# A helical minibinder against a DUF7793 protein

The target was a DUF7793 domain-containing protein from Cytophaga hutchinsonii, possibly one domain of a longer chain. Its site was largely helical, a stretch of aliphatic and aromatic side chains bordered by charged ones.

Target sequence: MSKKYESECIKFYIEEGILYGIYLAPVLTLEVAQEVVKQRLLFAAGVTYPVLADIRNIKSVTSQARAFFAKPESNTFISAGALIVNNIFLETIGNIFIYLNKPSIPSRLFRNEQDAVKWLKTFL

Starting binder, 66 residues: MPRYSEAEKREVRRMLARGVDRMMREMEREIERARREGNGGAEAEIRAQYRGQMEFLRDEVDRALD

The binder laid two helices across the target's Ile88, Phe89, Thr92, Ile93, Ile96, Tyr99 and Leu100. All structures and outcomes here were model predictions, and experiments might show something different.

Each mutant was built on the best design so far, and its substitutions were carried forward only where stated. Target residues are identified as such, and all others belong to the binder.

## Charged edges and the middle of helix 1

The first mutant combined p.Glu8Tyr and p.Glu60Tyr. Glu8 had rested on target Tyr99 and formed a salt bridge with target Lys102, while Glu60, in helix 2, had touched target Ile93. The predicted effect on binding was essentially nil. Tyr8 hydrogen-bonded to the target's Lys102 and Tyr99 backbone, and Tyr60 lay against the target's Arg66 and Ile93. These gains may have merely offset the lost salt bridge and Leu65's lost contact with target Leu100.

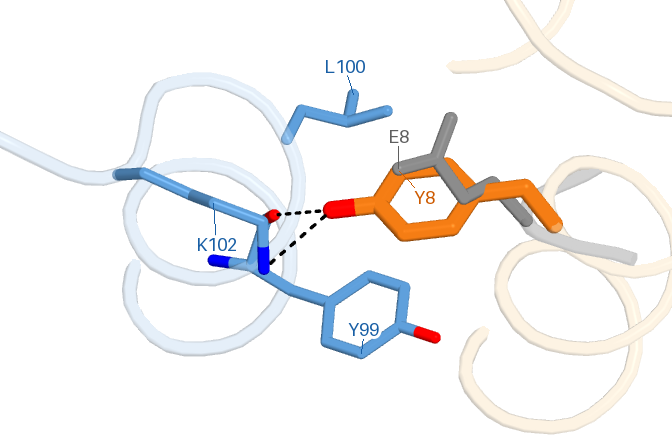
The p.Glu8Tyr site, with the old side chain in gray, the new one in orange and the target's Tyr99, Leu100 and Lys102 in blue. The close-ups each come from a single predicted structure, whose polar contacts are dashed; the text counts only contacts that most of the models share.

Next came p.Gly19Asn, p.Met23Leu and p.Glu60Asp. In helix 1, Gly19 had grazed the target's Ile88 and Thr92, and Met23 had covered its Ile88 and Phe89. Glu60 had met target Ile93. This mutant was predicted to engage the target more strongly than the starting design, and all three substitutions were kept. Asn19 hydrogen-bonded to target Thr92, Leu23 retained target Ile88, and Asp60 formed a salt bridge with target Arg66. Giving the acid a positive partner in place of a hydrophobic neighbor plausibly helped, though no substitution was tested alone.

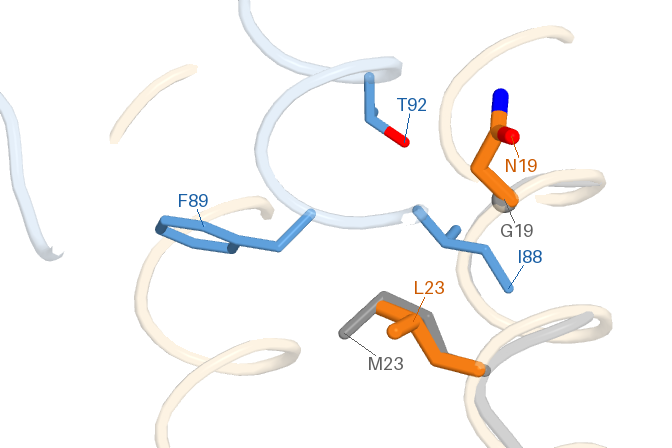
The p.Met23Leu and p.Gly19Asn sites beside the target's Ile88, Phe89 and Thr92.

## The Phe89 patch of the target and its surroundings

The pair p.Glu8Arg and p.Leu57Gln altered the partner of target Lys102 and a helix 2 leucine seated on the target's Phe89, Thr92 and Ile93. Judged against the best design so far, the modelled hold was far looser. No reliable pose emerged, so repulsion from the lysine and burial of a polar amide were only possible explanations.

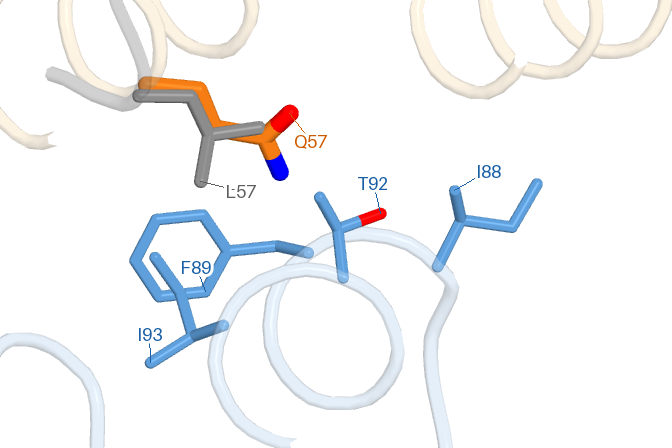
The p.Leu57Gln site with the target's Ile88, Phe89, Thr92 and Ile93.

Another mutant carried p.Glu11Lys, p.Arg22Val and p.Phe56Leu. Glu11 had touched target Tyr99. Arg22 had lain on target Ile88 and paired with target Glu91, close to the like charge of target Arg111. Phe56 had spanned the target's Ser60, Val61, Phe89 and Ile93. The combination was predicted to weaken binding greatly. The binder could not be placed with confidence, although removing the Arg22 salt bridge may have contributed.

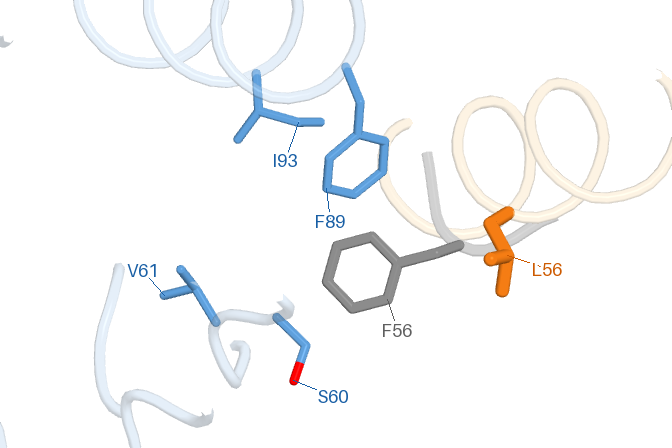
The p.Phe56Leu site with the target's Ser60, Val61, Phe89 and Ile93.

Then p.Leu57Gln was paired with p.Ala64Ile. Leu57 had sat on the target's Phe89, Thr92 and Ile93, whereas Ala64 had scarcely reached its Arg66 and Leu100. The computed effect was strongly unfavorable. Ile64 met target Arg66, but Gln57 lost target Ile93, Phe56 lost target Ser60 and Leu65 lost target Leu100. A polar amide probably suited the hydrophobic seat at position 57 poorly.

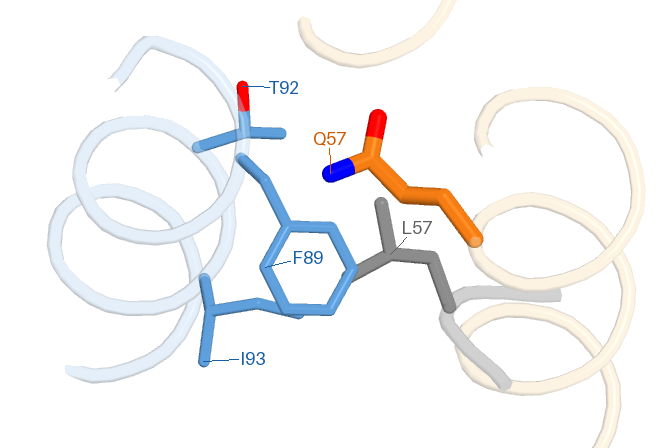
The p.Leu57Gln site facing the target's Phe89, Thr92 and Ile93.

With p.Glu8Phe and p.Leu57Asp, the same leucine changed alongside the glutamate beside the target's Tyr99 and Lys102. The mutant was predicted to engage far less strongly than the best design so far. There was no trustworthy pose to inspect, but stripping water from a carboxylate against hydrophobic side chains is generally costly.

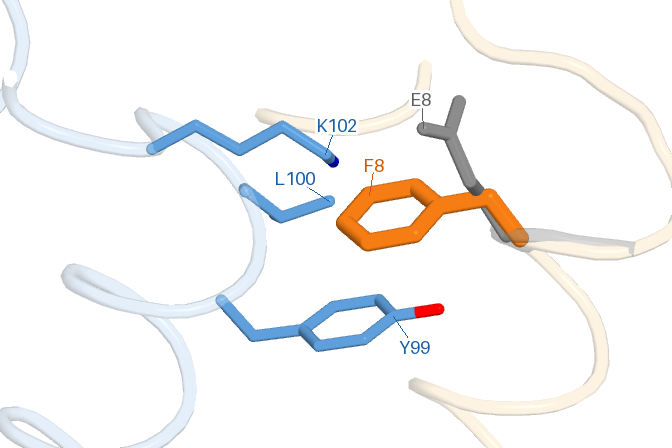
The p.Glu8Phe site, overlaid on the earlier pose, with the target's Tyr99, Leu100 and Lys102.

The set p.Arg22Tyr, p.Arg63Lys and p.Ala64Arg replaced the partner of target Glu91 and two marginal residues: Arg63 had brushed target Ser63, and Ala64 the target's Arg66 and Leu100. The predicted hold was much looser. Tyr22 kept target Ile88 without the salt bridge, Lys63 made no lasting contact, and Arg64 touched target Leu100 while approaching target Arg66. Both the lost attraction and the new repulsion could have mattered.

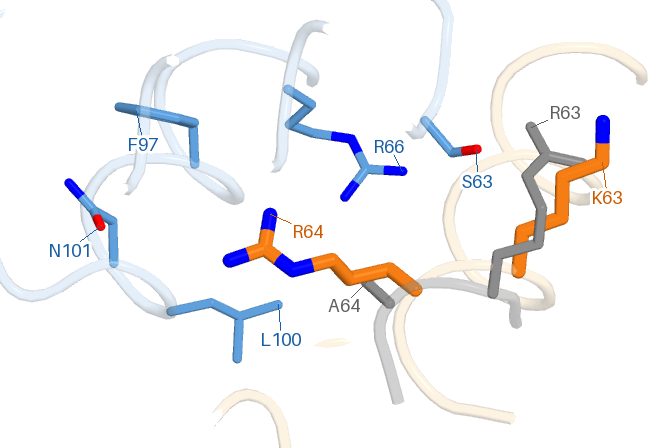
The p.Ala64Arg and p.Arg63Lys sites near the target's Ser63, Arg66 and Leu100.

The next mutant combined p.Glu11Trp, p.Leu23Tyr and p.Phe56Leu. Glu11 had contacted target Tyr99, Leu23 target Ile88, and Phe56 the target's Ser60, Val61, Phe89 and Ile93. Binding was predicted to weaken sharply. Tyr23 added target Phe89, but Leu56 had no steady partner. Trp11 lay on target Tyr99 while Val12 and Met15 lost that ring, suggesting that the added bulk had shifted helix 1.

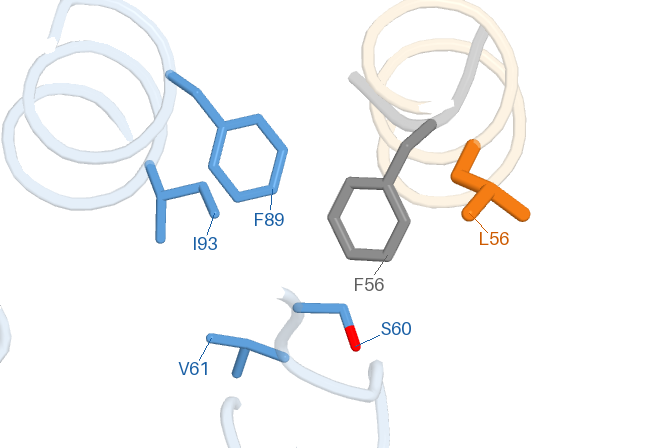
The p.Phe56Leu site shown with the target's Ser60, Val61, Phe89 and Ile93.

Together, p.Arg22Val, p.Leu57Asn and p.Ala64Glu changed the arginine paired with target Glu91, the leucine on the target's Phe89 patch and the alanine near target Arg66. The predicted effect was heavily unfavorable. Val22 only skimmed target Ile88, Asn57 retained just target Ile93, and Glu64 lay against target Phe97. Asp60 also lost its salt bridge. Shortening one anchor and making another polar may have reseated the binder.

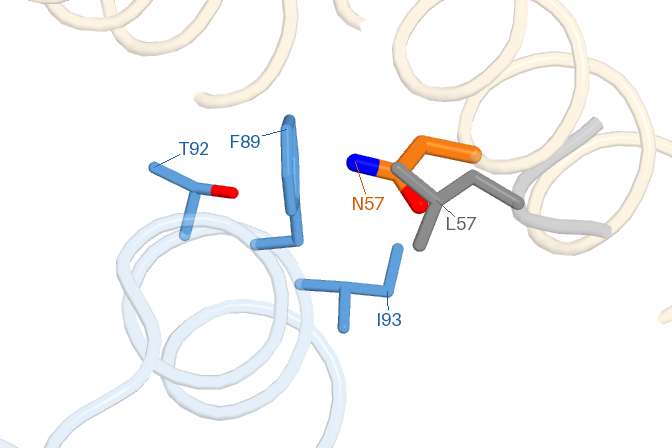
The p.Leu57Asn site with the target's Phe89, Thr92 and Ile93.

## The end of helix 2 and target Arg66

The substitutions p.Glu55Gln, p.Arg63Asp and p.Ala64Glu involved peripheral residues. Glu55 had made no steady contact, Arg63 had grazed target Ser63, and Ala64 the target's Arg66 and Leu100. The mutant was predicted to engage more strongly than the best design so far, and replaced it. Gln55 and Asp63 had no stable partners and Asn19 lost its hydrogen bond, but Glu64 now formed a salt bridge with target Arg66. That pairing, absent when Glu64 accompanied Val22 and Asn57, was the likeliest benefit, perhaps aided by the charge reversal at position 63.

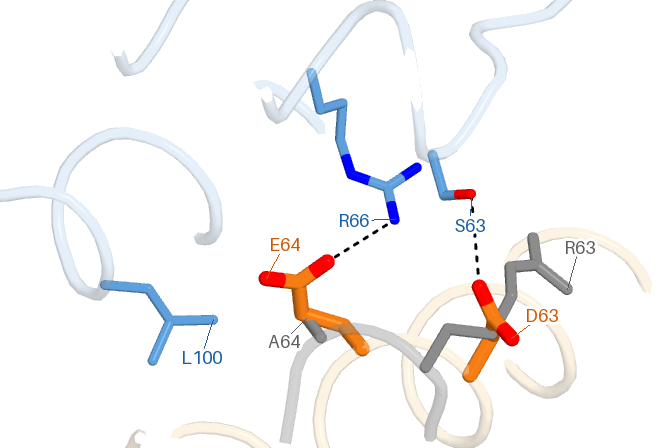
The p.Ala64Glu and p.Arg63Asp sites with the target's Ser63, Arg66 and Leu100.

Next were p.Phe56Ala and p.Leu65Phe. By now Phe56 rested on the target's Ser60 and Phe89, and Leu65 hardly reached its Leu100. The modelled hold was firmer, and both substitutions were carried forward. Phe65 settled on target Leu100, Ala56 still touched target Phe89, Asn19 regained its hydrogen bond, and Asp60 added a backbone hydrogen bond with target Arg66. Moving bulk toward the helix end may have improved the seating. The result also cautioned against blaming the earlier p.Phe56Leu outcomes simply on a missing ring.

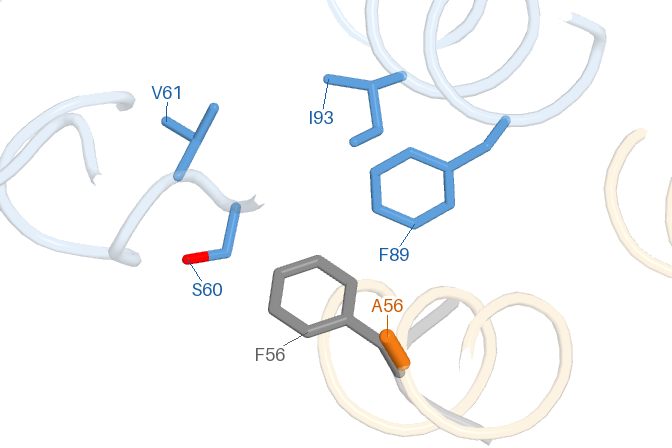
The p.Phe56Ala site with the target's Ser60, Val61, Phe89 and Ile93.

The pair p.Glu11Val and p.Asp60Tyr replaced one acid lying on target Tyr99 and another bridged to target Arg66. It was predicted to leave binding about unchanged and was not kept. Val11 still touched target Tyr99, while Tyr60 preserved the backbone hydrogen bond and spread over the target's Arg66, Ile93 and Ile96. Broader packing apparently compensated for the lost salt bridge.

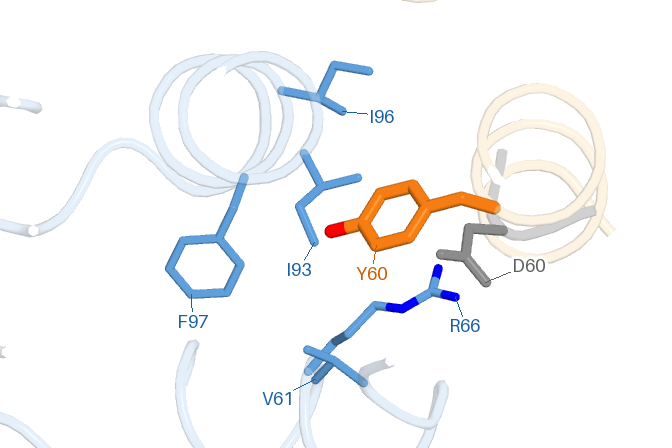
The p.Asp60Tyr site among the target's Arg66, Ile93 and Ile96.

## The length of helix 1 and the rim of the site

The following mutant carried p.Met15Phe, p.Arg22Tyr and p.Leu23Tyr. Met15 had nestled among the target's Asn95, Ile96 and Tyr99. Arg22 and Leu23 had shared target Ile88, with Arg22 also bridging to target Glu91. The computed effect was strongly unfavorable. Phe15 contacted the target's Thr92 and Ile96, Tyr22 lacked the salt bridge, and Tyr23 took over Asn19's hydrogen bond to target Thr92. Ala56 and Leu57 both left target Phe89, as though the rings had disturbed the other helix too.

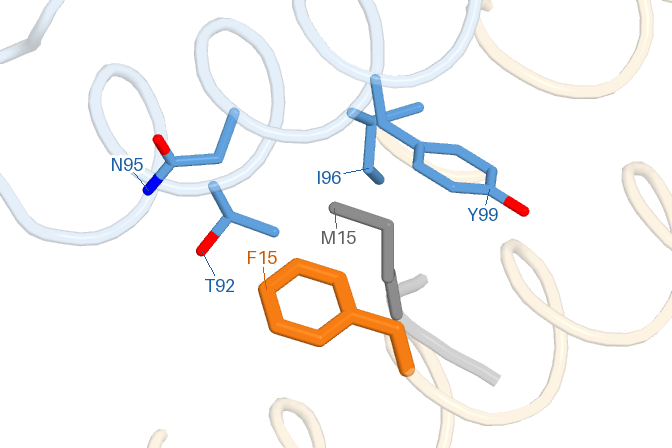
The p.Met15Phe site with the target's Thr92, Asn95, Ile96 and Tyr99.

With p.Arg3Tyr and p.Arg22Met, a loop residue that had brushed target Asn101 changed along with the partner of target Glu91. The mutant was predicted to engage less strongly than the best design so far. Tyr3 found no steady contact, and Met22 kept target Ile88 but could not form a salt bridge. With no other contacts changing, this was the clearest suggestion that Arg22's charge mattered.

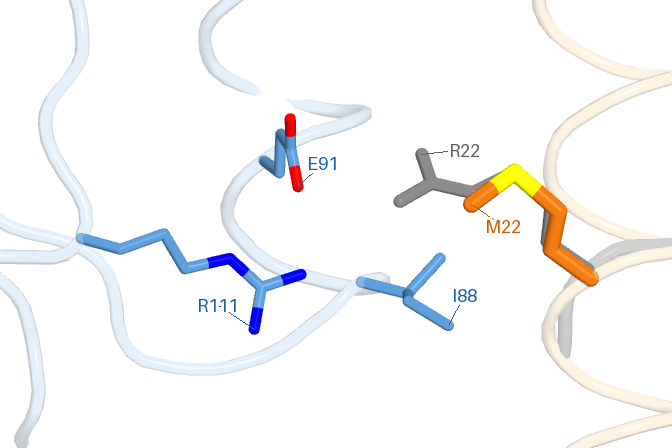
The p.Arg22Met site with the target's Ile88, Glu91 and Arg111.

The combination p.Glu8Met, p.Glu11Gln and p.Glu64Leu removed three acids. Glu8 and Glu11 had touched target Tyr99, with Glu8 bridging to target Lys102 and Glu64 to target Arg66. The predicted hold was looser. Met8 moved to target Leu100, which Phe65 lost, Gln11 stayed on target Tyr99, and Leu64 made only glancing contacts. Hydrophobic side chains seemed to offer too little in return for the salt bridges.

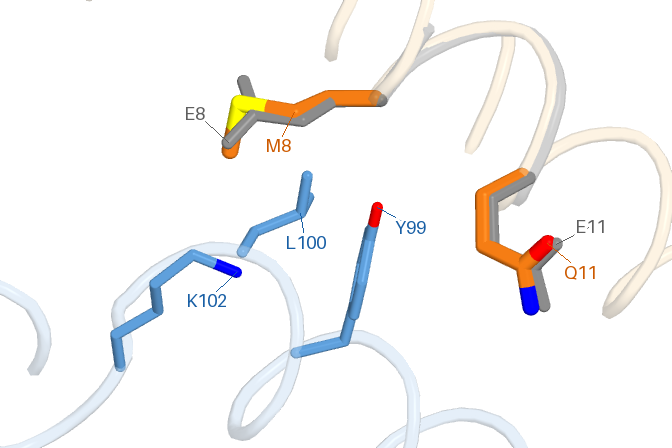
The p.Glu8Met and p.Glu11Gln sites with the target's Tyr99, Leu100 and Lys102.

Then came p.Val12Ile, p.Asn19Ala and p.Glu64Ala. Val12 had fitted among the target's Ile96, Tyr99 and Leu100, Asn19 had hydrogen-bonded to its Thr92, and Glu64 had paired with its Arg66. Binding was predicted to weaken greatly. Ile12 kept the same neighbors, Ala19 touched target Thr92 without a hydrogen bond, and Ala64 had no steady contact. Asp60 also lost its backbone hydrogen bond. The missing polar interactions were the likelier cause, though crowding by Ile12 could not be excluded.

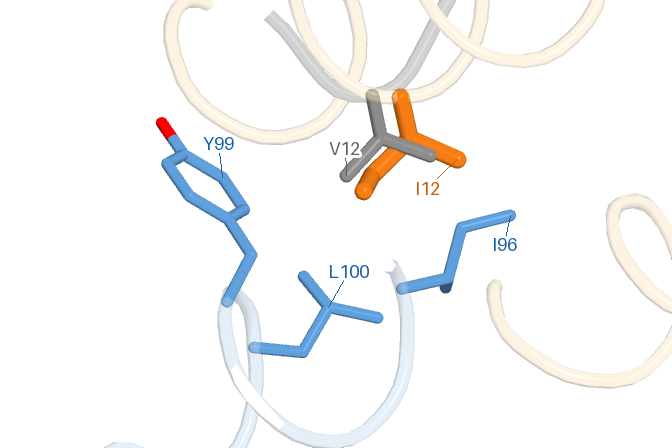
The p.Val12Ile site with the target's Ile96, Tyr99 and Leu100.

Another set comprised p.Tyr4Val, p.Leu23Met and p.Glu26Tyr. Tyr4, in the opening loop, had rested on target Leu100, and the other two residues on target Ile88. The predicted effect was very unfavorable. Those contacts persisted and Met23 added the target's Phe89 and Thr92, while Asn19 lost its hydrogen bond and Ala56 left target Phe89. The contacts did not readily explain so large a drop.

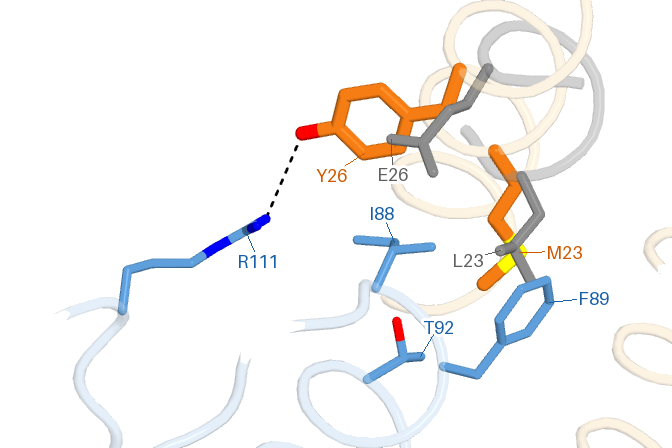
The p.Leu23Met and p.Glu26Tyr sites with the target's Ile88, Phe89, Thr92 and Arg111.

The pair p.Glu8Asp and p.Glu64Gln shortened the partner of target Lys102 and neutralized a partner of target Arg66. This mutant was predicted to engage less strongly than the best design so far. Asp8 hydrogen-bonded to target Tyr99 but no longer reached the lysine, and Gln64 touched the arginine without a salt bridge. Reach, charge or both probably mattered.

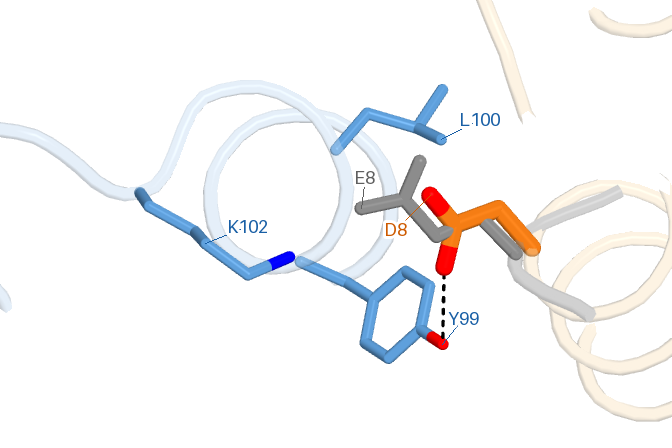
The p.Glu8Asp site with the target's Tyr99, Leu100 and Lys102.

## The whole interface

The best design overall arose from the p.Phe56Ala and p.Leu65Phe mutant, which inherited p.Gly19Asn, p.Met23Leu, p.Glu55Gln, p.Glu60Asp, p.Arg63Asp and p.Ala64Glu. It had a confidently modelled interface and was predicted to bind far better than the start.

Final binder: MPRYSEAEKREVRRMLARNVDRLMREMEREIERARREGNGGAEAEIRAQYRGQMQALRDDVDDEFD

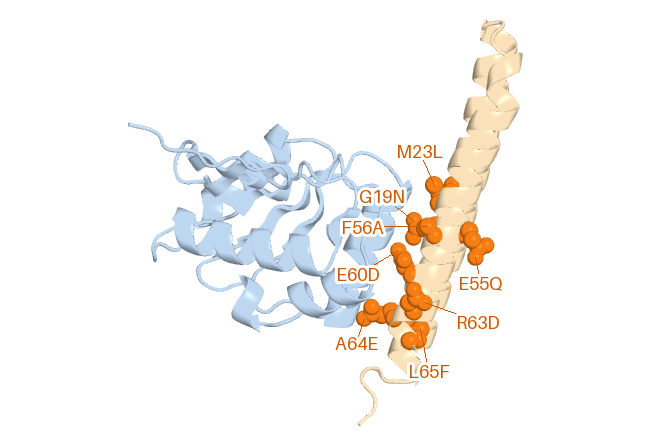
The final complex, with the target in pale blue, the binder in pale orange and side chains that differ from the start as orange spheres.

The predictions favored a center of moderately sized hydrophobic side chains: Val12 and Met15 on the target's Ile96 and Tyr99, Leu23 on its Ile88, and Leu57 on its Phe89, Thr92 and Ile93. Asn19 supplied a hydrogen bond to target Thr92, and a small Ala56 worked together with an aromatic Phe65 on target Leu100. At the rim they favored complementary charges, with Arg22 facing target Glu91, Glu8 facing target Lys102, and Asp60 and Glu64 facing target Arg66. Tyrosine at position 8 or 60 and valine at 11 were tolerated in the combinations tried.

Because substitutions always came in groups, each preference remained an inference. On that footing, the predictions argued against a polar residue at 57, replacing Arg22, giving up the acid at 64 or putting a positive charge there, and loading helix 1 with several new aromatic rings.